Mutating a minibinder against a DUF4412 domain-containing protein

The target is a DUF4412 domain-containing protein from Enterobacteriaceae, or possibly one domain of it.

Target sequence: MRIDTLEEETGMKFSSAIMALAPVAGNAAKDHSIELKCEKIKVTVFDKKGAIFIDSIPSKDGPSKMDHVKVEQTEMMGFPVIKTRFVAYPEMGGTYGLYNLYTYDDGQPAVLTSEWLNADDQPMRPVKSYECSKPVEKMQTMPDIQSIGEMRGQ

The binder is a three-helix protein of 67 residues, starting as: MVTWESFGKMTLAELRALYERVKREFEAARAAFDAGRGPLTPYEMAAADFFFKRLEAYFRRREAEEA

The two are predicted to dock like this:
């Protein structure tokens, strides 16, 4: 039995996106988001805005906006999987983090992988993987910040 | 391709057949990776490890419940 309070859904995003609006009392606009806790990493996906934010658990420096978000519907051993790839640039250049978030249509727990690469796209360390919680739907205000790639014109 | 709808409705016999096929595919992929032959990248192999572990746990749970 899948532990699942989310409805089964198909699509390109974290497709179990259930349109559930928090009660609104004329406050600032809220955006639909999907939040995952991947061990000590919090991943927040604003699926209707195509933006991904990463923060620590507990938060230390606040969220960072990720770059080069690409969503791909694919397979793993015959099962449909949504693969979301994104890039983390450090404040000092020369390296980058390549992240892959693997999610399922039915809201099952996800996995996040990371790999750090040098300027020649060669791995600098072993790939790390993180088990993620089931995605949690949440209406919240998207942070108004730029990614490092956006600031650099990448 | 297995749909998640059909997966949730499988009998134990159907689930066992699926599990055995996926296990063969996974073991072959792992062996090739360990020998340095690809085709999976390290991050793809890590995701496959996690996925297979979950599938195996689910199958074993169903097996125990229906024994």
């Amino acid at each position: 039995m899948r532990i699942d309070t989310l409805e089964e859904e198909t699509g390109m995003k974290f497709s179990s996106a259930i349109m559930a609006l928090a009660p609104v009392a004329g406050n600032a606009a809220k955006d639909h988001s999907i939040e995952l806790k991947c061990e000590k990493i919090k991943v927040t996906v604003f699926d209707k805005k195509g933006a991904i934010f990463i923060d620590s658990i507990p938060s230390k420096d606040g969220p960072s906006k990720m770059d080069h978000v690409k969503v791909e519907q694919t397979e793993m051993m015959g099962f449909p999987v949504i693969k979301t790839r994104f890039v983390a640039y450090p404040e000092m250049g020369g390296t980058y983090g390549l992240y892959n978030l693997y999610t399922y249509d039915d809201g099952q727990p996800a996995v996040l992988t990371s790999e750090w690469l040098n300027a020649d796209d060669q791995p600098m360390r072993p790939v790390k993987s993180y088990e993620c919680s089931k995605p949690v739907e949440k209406m919240q205000t998207m942070p108004d910040i730029q990614s490092i790639g956006e600031m650099r014109g990448q | 391709m297995v749909t998640w709808e059909s997966f949730g409705k499988m009998t134990l016999a159907e689930l066992r057949a699926l599990y055995e096929r996926v296990k063969r595919e996974f073991e072959a992929a792992r062996a090739a990776f360990d020998a340095g032959r690809g085709p999976l990248t390290p991050y793809e192999m890590a995701a496959a490890d996690f996925f297979f572990k979950r599938l195996e746990a689910y199958f074993r749970r169903r097996e125990a419940e229906e024994a």

The site on the target spans several strands and their adjoining loops. It includes a hydrophobic stretch from Met76 to Pro80, a more polar loop from Tyr104 to Ala110, and mixed strand surfaces bearing Asn100, Val111, Thr113 and Glu115.

All structures and outcomes here are computed rather than measured, so real binding may differ. Each round mutates the best sequence so far, called the working design. At the outset, the binder cannot be placed reliably on the target.

Round 1. The variant under evaluation is W4R/F51L, and it is predicted to bind more loosely than the starting design. The binder gives up aromatic rings in helices 1 and 3, but neither version docks convincingly, so no particular contact explains the decline. Both mutations are dropped.

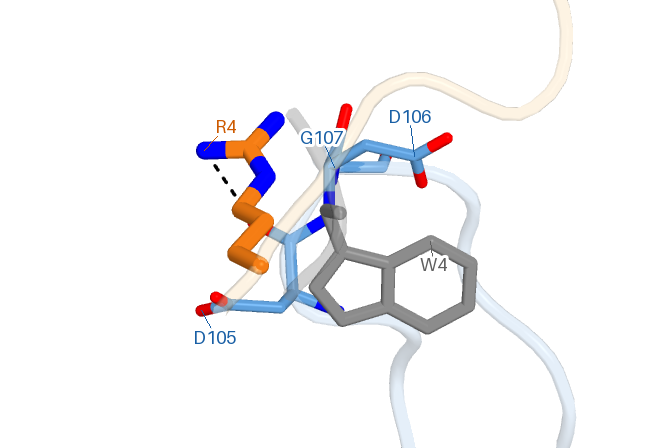
W4R near target Asp105, Asp106 and Gly107, with the old binder laid onto the new pose, the old side chain gray, the new one orange and target residues blue. In every panel, a dashed line is a polar contact in that particular model; only those that persist from model to model count as bonds in the text.

Round 2. With E25V/A47S, the modelled grip on the target loosens. Binder helix 2 loses a charge and helix 3 gains a hydroxyl, but the placement is still too uncertain to interpret. The starting sequence remains the working design.

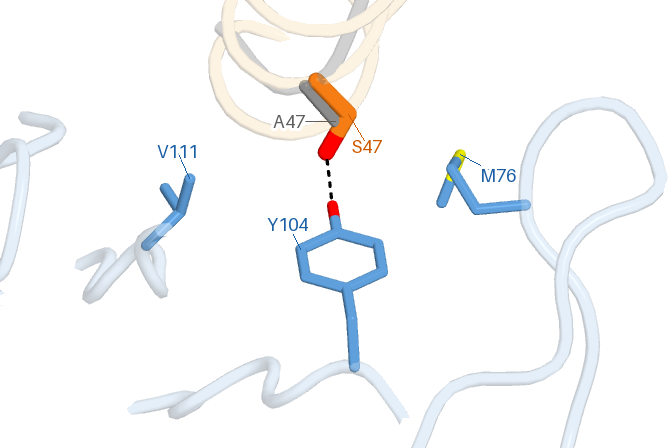
A47S near target Met76, Tyr104 and Val111, with the old binder superposed on the new pose.

Round 3. Y43H/F51I appears to improve predicted binding greatly, and the binder now takes up a defined position. Its His43 hydrogen-bonds to target Asn100, Thr113 and Glu115 and also rests against Ser114 and Val127. Its Ile51 sits among target Met76, Met77, Phe79 and Tyr104. A compact imidazole, able to donate and accept hydrogen bonds, plausibly suits the polar cluster better than tyrosine, although this round does not separate the mutations. Both are carried forward.

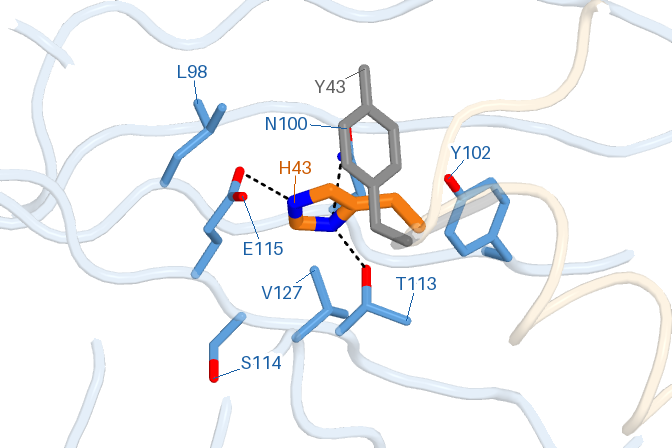
Y43H among target Asn100, Thr113, Ser114, Glu115 and Val127.

Round 4. Following F7L/F26Y, computed affinity increases over the working design. Binder Leu7 loses the contact Phe7 makes with target Phe79, while Tyr26 lies against target Met77 as the phenylalanine does. Elsewhere, binder Arg54 moves from target Pro109 to a hydrogen bond with Gln108, and binder Trp4 stops packing against target Asp106. These exchanges offer no clear cause for the gain. Both mutations are kept.

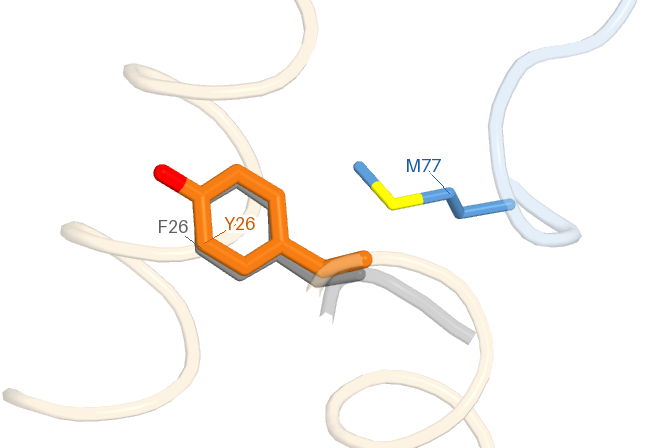
F26Y beside target Met77.

Round 5. Once P42L/R54W is made, the binder is expected to grip far more loosely. Its Leu42 meets target Val127 as the proline does, but Trp54 trades the arginine's hydrogen bond to target Gln108 for packing against Pro109. The indole may be too bulky beside this loop, or losing proline may disturb the beginning of helix 3. The pair is discarded.

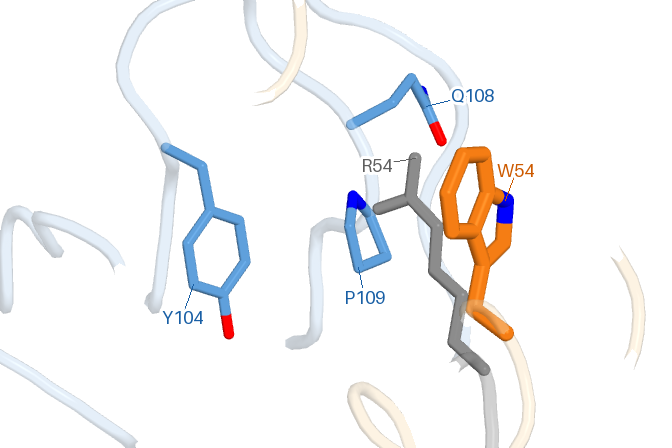
R54W near target Tyr104, Gln108 and Pro109.

Round 6. Next comes E5K/I51F, predicted to be a tighter binder than the working design. Binder Glu5 sits close to the like-charged target Asp106; lysine removes that likely repulsion, and the backbone hydrogen bond shifts from Asp106 to Asp105. Binder Phe51 keeps the isoleucine's contacts with target Met76, Met77 and Phe79 and adds Tyr104, while binder Leu7 and Leu18 settle against Phe79. Either mutation could be responsible, and both are kept. Since Phe51 is the starting residue, His43 now looks the likelier source of the gain in round 3.

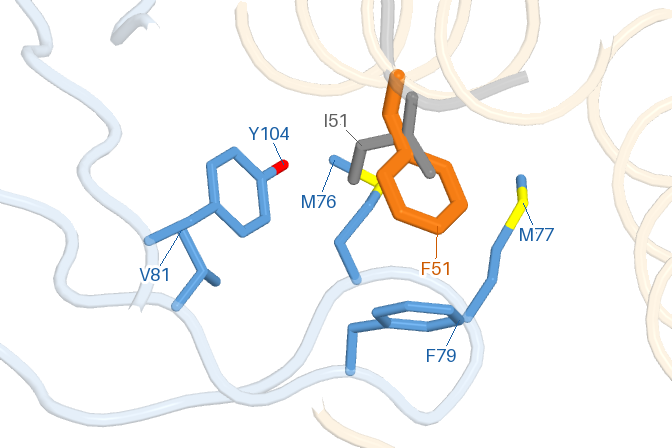
I51F among target Met76, Met77, Phe79, Val81 and Tyr104.

Round 7. The modelled grip of the A46T/F50V variant neither tightens nor loosens appreciably. Binder Thr46 packs against target Thr113, Val127 and Ser129, which alanine only grazes. Binder Val50 retains the phenylalanine's contacts with target Val111 and Glu131 but loses Ser129. The effects may be small or may cancel, and the working design is unchanged.

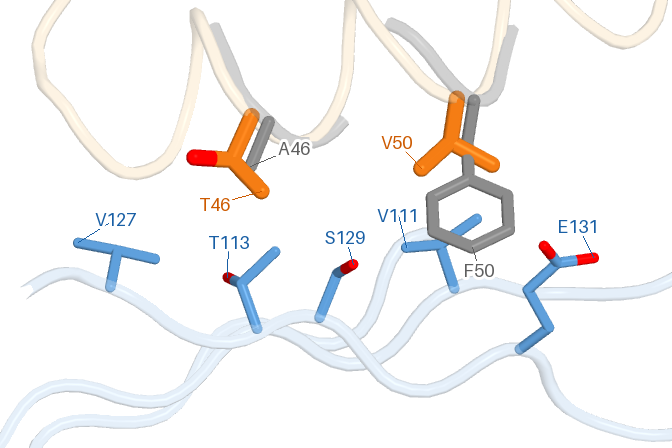
A46T/F50V facing target Val111, Thr113, Val127, Ser129 and Glu131.

Round 8. H43R/F51V appears to impair predicted binding. Binder Arg43 forms a salt bridge with target Glu115 but lacks the histidine's hydrogen bonds to Asn100 and Thr113. Binder Val51 meets the same partners as phenylalanine, with less surface to offer. The lost polar network, the smaller hydrophobic side chain or both could account for the decline, and neither mutation is kept.

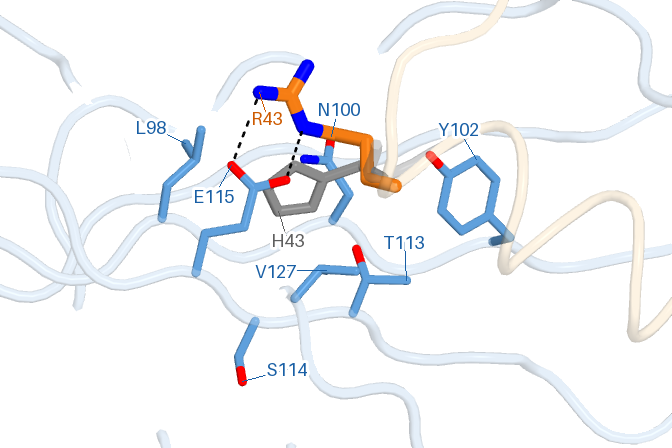
H43R among target Asn100, Thr113, Glu115 and Val127.

Round 9. After W4F, computed affinity decreases sharply. Binder Trp4 packs against target Phe79, Tyr104 and Gln108 and makes a backbone hydrogen bond to Asp105. Phenylalanine keeps the packing partners but loses that bond, and binder Ala48 comes away from target Met76. The larger indole probably fills this spot better and holds the backbone against the loop. Trp4 stays.

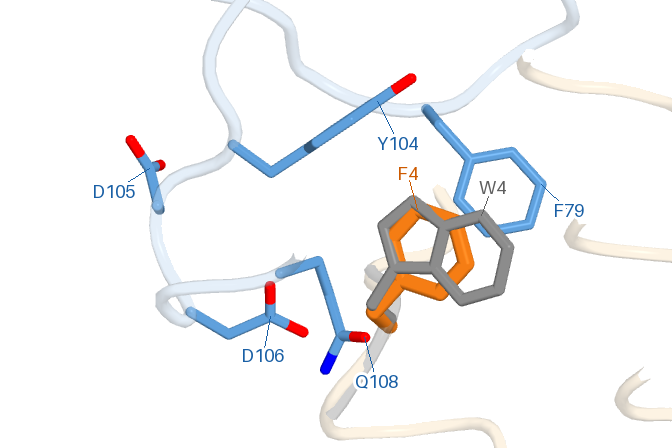
W4F beside target Phe79, Tyr104, Asp105 and Gln108.

Round 10. With E25K in place, the binder is expected to hold about as tightly as the working design. Its Glu25 leans on target Met77, whereas lysine hardly reaches it. Neither forms a salt bridge with the target, which may be why reversing the charge matters so little. The mutation is not adopted.

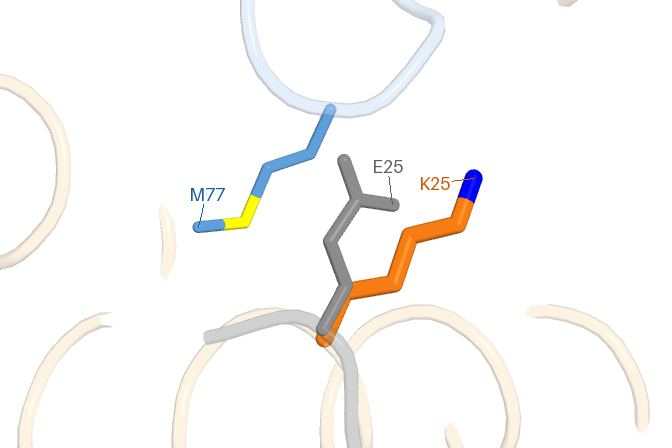
E25K beside target Met77.

Round 11. Here the mutation is Y26E, and the result is a looser binder in the prediction. Both side chains contact target Met77, but an aromatic ring is generally a better partner for methionine than a carboxylate, which is costly to remove from water. A new hydrogen bond from binder Arg21 to the Met77 backbone apparently does not compensate. Tyr26 is retained.

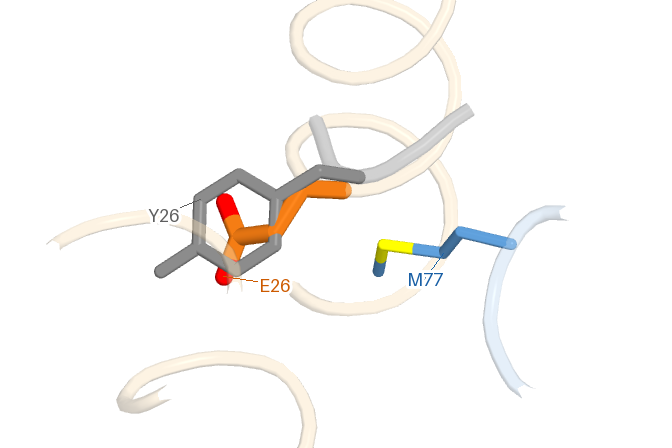
Y26E beside target Met77.

Round 12. The E44I/R54Q variant's predicted grip is essentially unchanged. Binder position 44 loses its salt bridge to target Lys83, and position 54 loses the hydrogen bond that arginine now makes to the backbone of target Pro109. Meanwhile, binder Lys53 pairs with target Glu131, and binder Phe50 reaches target Pro109 and Ala110. These gains may offset the losses, or the lost bonds may be worth little. Neither mutation goes forward.

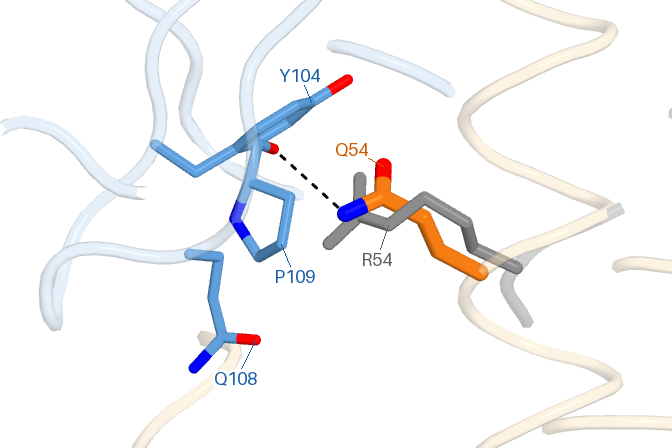
R54Q near target Tyr104, Gln108 and Pro109.

Round 13. M1I/E44Q appears to have little effect on modelled binding. Binder Ile1 rests on target Pro80 just as methionine does. Neutralizing binder Glu44 again removes the salt bridge to target Lys83, and again one forms between binder Lys53 and target Glu131, suggesting that the Lys83 pairing is replaceable. The working design stands.

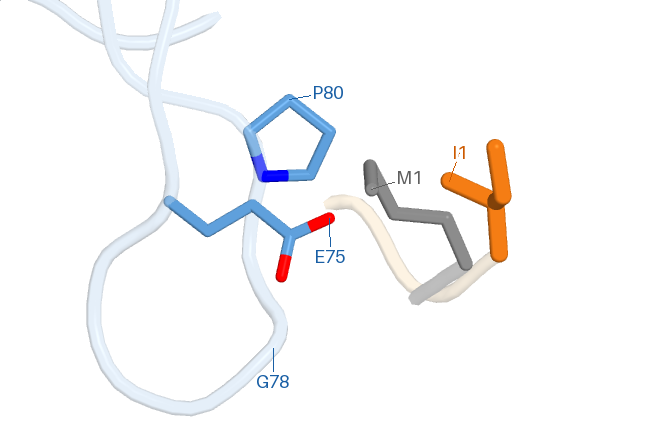
M1I near target Glu75, Gly78 and Pro80.

Round 14. Following A46T/A47L, predicted affinity falls. Binder Thr46 packs against target Thr113, and Leu47 adds target Met76 and Val111 to the alanine's contact with Tyr102. However, binder Trp4 and Lys5 lose their backbone hydrogen bonds to target Asp105, with Lys5 switching to Asp106. As threonine is tolerated in round 7, leucine may be wedging the binder out of position, though it is not tested alone. Both alanines stay.

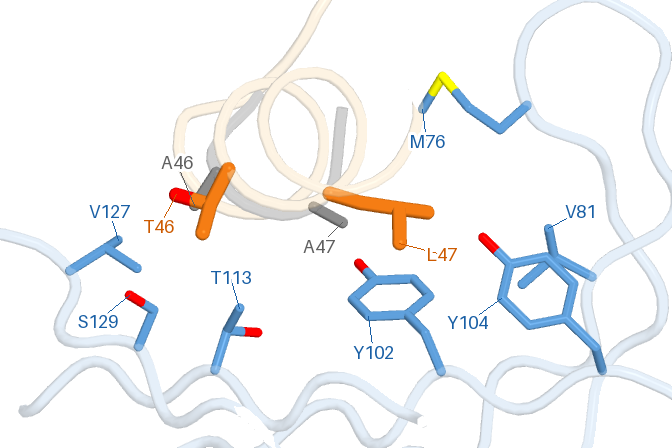
A46T/A47L facing target Met76, Tyr102, Thr113 and Val127.

Round 15. Once R21N is made, the expected grip about matches that of the working design. Binder Arg21 only brushes target Met77, and the shorter asparagine makes no lasting contact, so there seems little to lose at this edge of the interface. Arg21 remains.

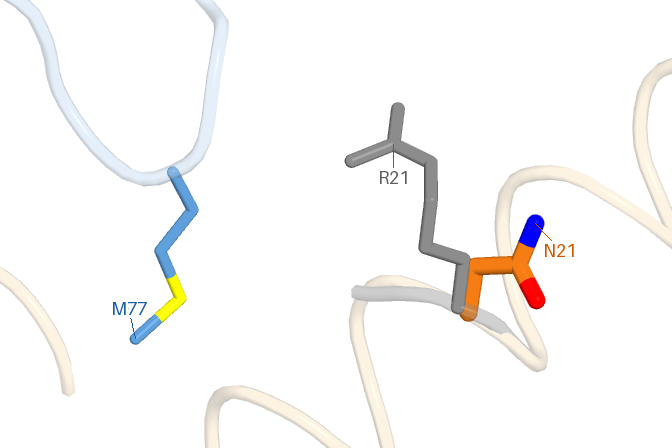
R21N near target Met77.

Round 16. The pair A46V/F50V gives a binder predicted to be about as tight as the working design. Its Val46 makes fuller contact than alanine with target Thr113, Val127 and Ser129, while its Val50 keeps target Val111 but loses Ser129 and Glu131. Together with round 7, this suggests that a hydroxyl at binder position 46 makes little difference. The pair is set aside.

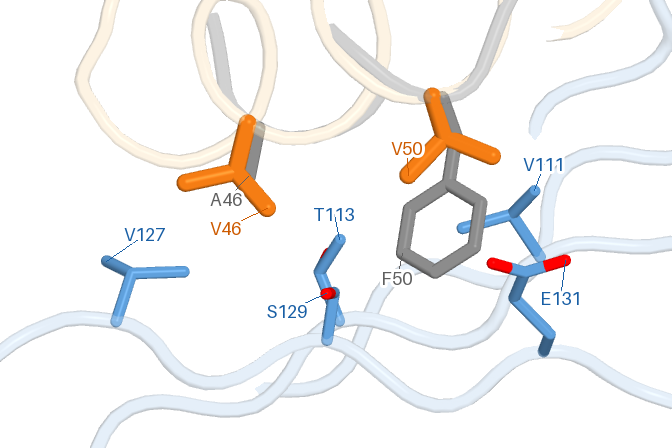
A46V/F50V facing target Val111, Thr113, Val127, Ser129 and Glu131.

Round 17. With R54S, the computed grip tightens. Serine gives up the arginine's hydrogen bond to the backbone of target Pro109 but still packs against that residue. Binder Trp4 and Phe50 now reach Pro109 too, and binder Thr3 hydrogen-bonds to target Asp105. A small side chain may let its neighbours approach the loop, which would fit the neutral glutamine and unfavorable tryptophan variants, although each carries a second mutation. Ser54 joins the working design.

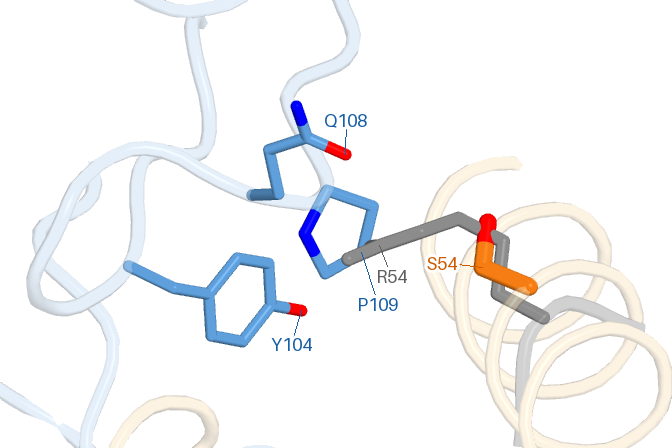
R54S near target Tyr104, Gln108 and Pro109.

Round 18. F50Y appears to leave predicted binding much as it is. Either ring lies across target Pro109, Ala110, Val111 and Glu131, and the added hydroxyl finds no hydrogen-bond partner on the target. The binder keeps Phe50.

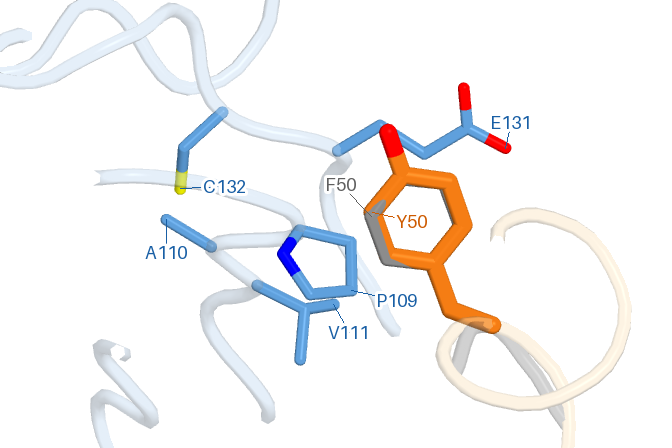
F50Y beside target Pro109, Ala110, Val111 and Glu131.

The best design overall is that of round 17. It differs from the start by E5K/F7L/F26Y/Y43H/R54S and is predicted to bind far better, with a confidently modelled interface.

Final sequence: MVTWKSLGKMTLAELRALYERVKREYEAARAAFDAGRGPLTPHEMAAADFFFKSLEAYFRRREAEEA

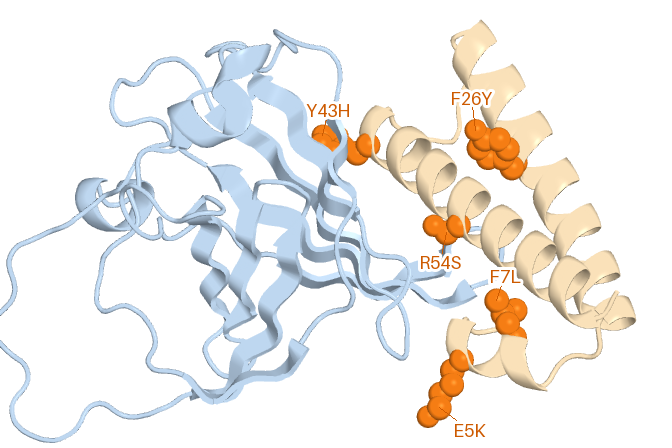
The whole final complex, with the target pale blue, the binder pale orange and side chains that differ from the start shown as orange spheres.

The predictions favor a binder that surrounds target Met76, Met77 and Phe79 with large nonpolar surfaces. The clearest preferences are tryptophan at binder position 4 and an aromatic ring at 26. Position 51 suits phenylalanine or isoleucine, and position 43 suits a histidine bonding to target Asn100, Thr113 and Glu115, although both readings rest on paired mutations. Along the target's Asp105 to Pro109 stretch, the favored binder keeps its backbone hydrogen bonds to Asp105, with lysine at position 5 and a small serine at 54. Binder positions 1, 21, 25, 44, 46 and 50 look more permissive.

The predictions argue against shrinking binder Trp4 or placing an acid at position 26. More tentatively, they disfavor an acid at binder position 5, tyrosine or arginine at 43, and added bulk at 47 or 54.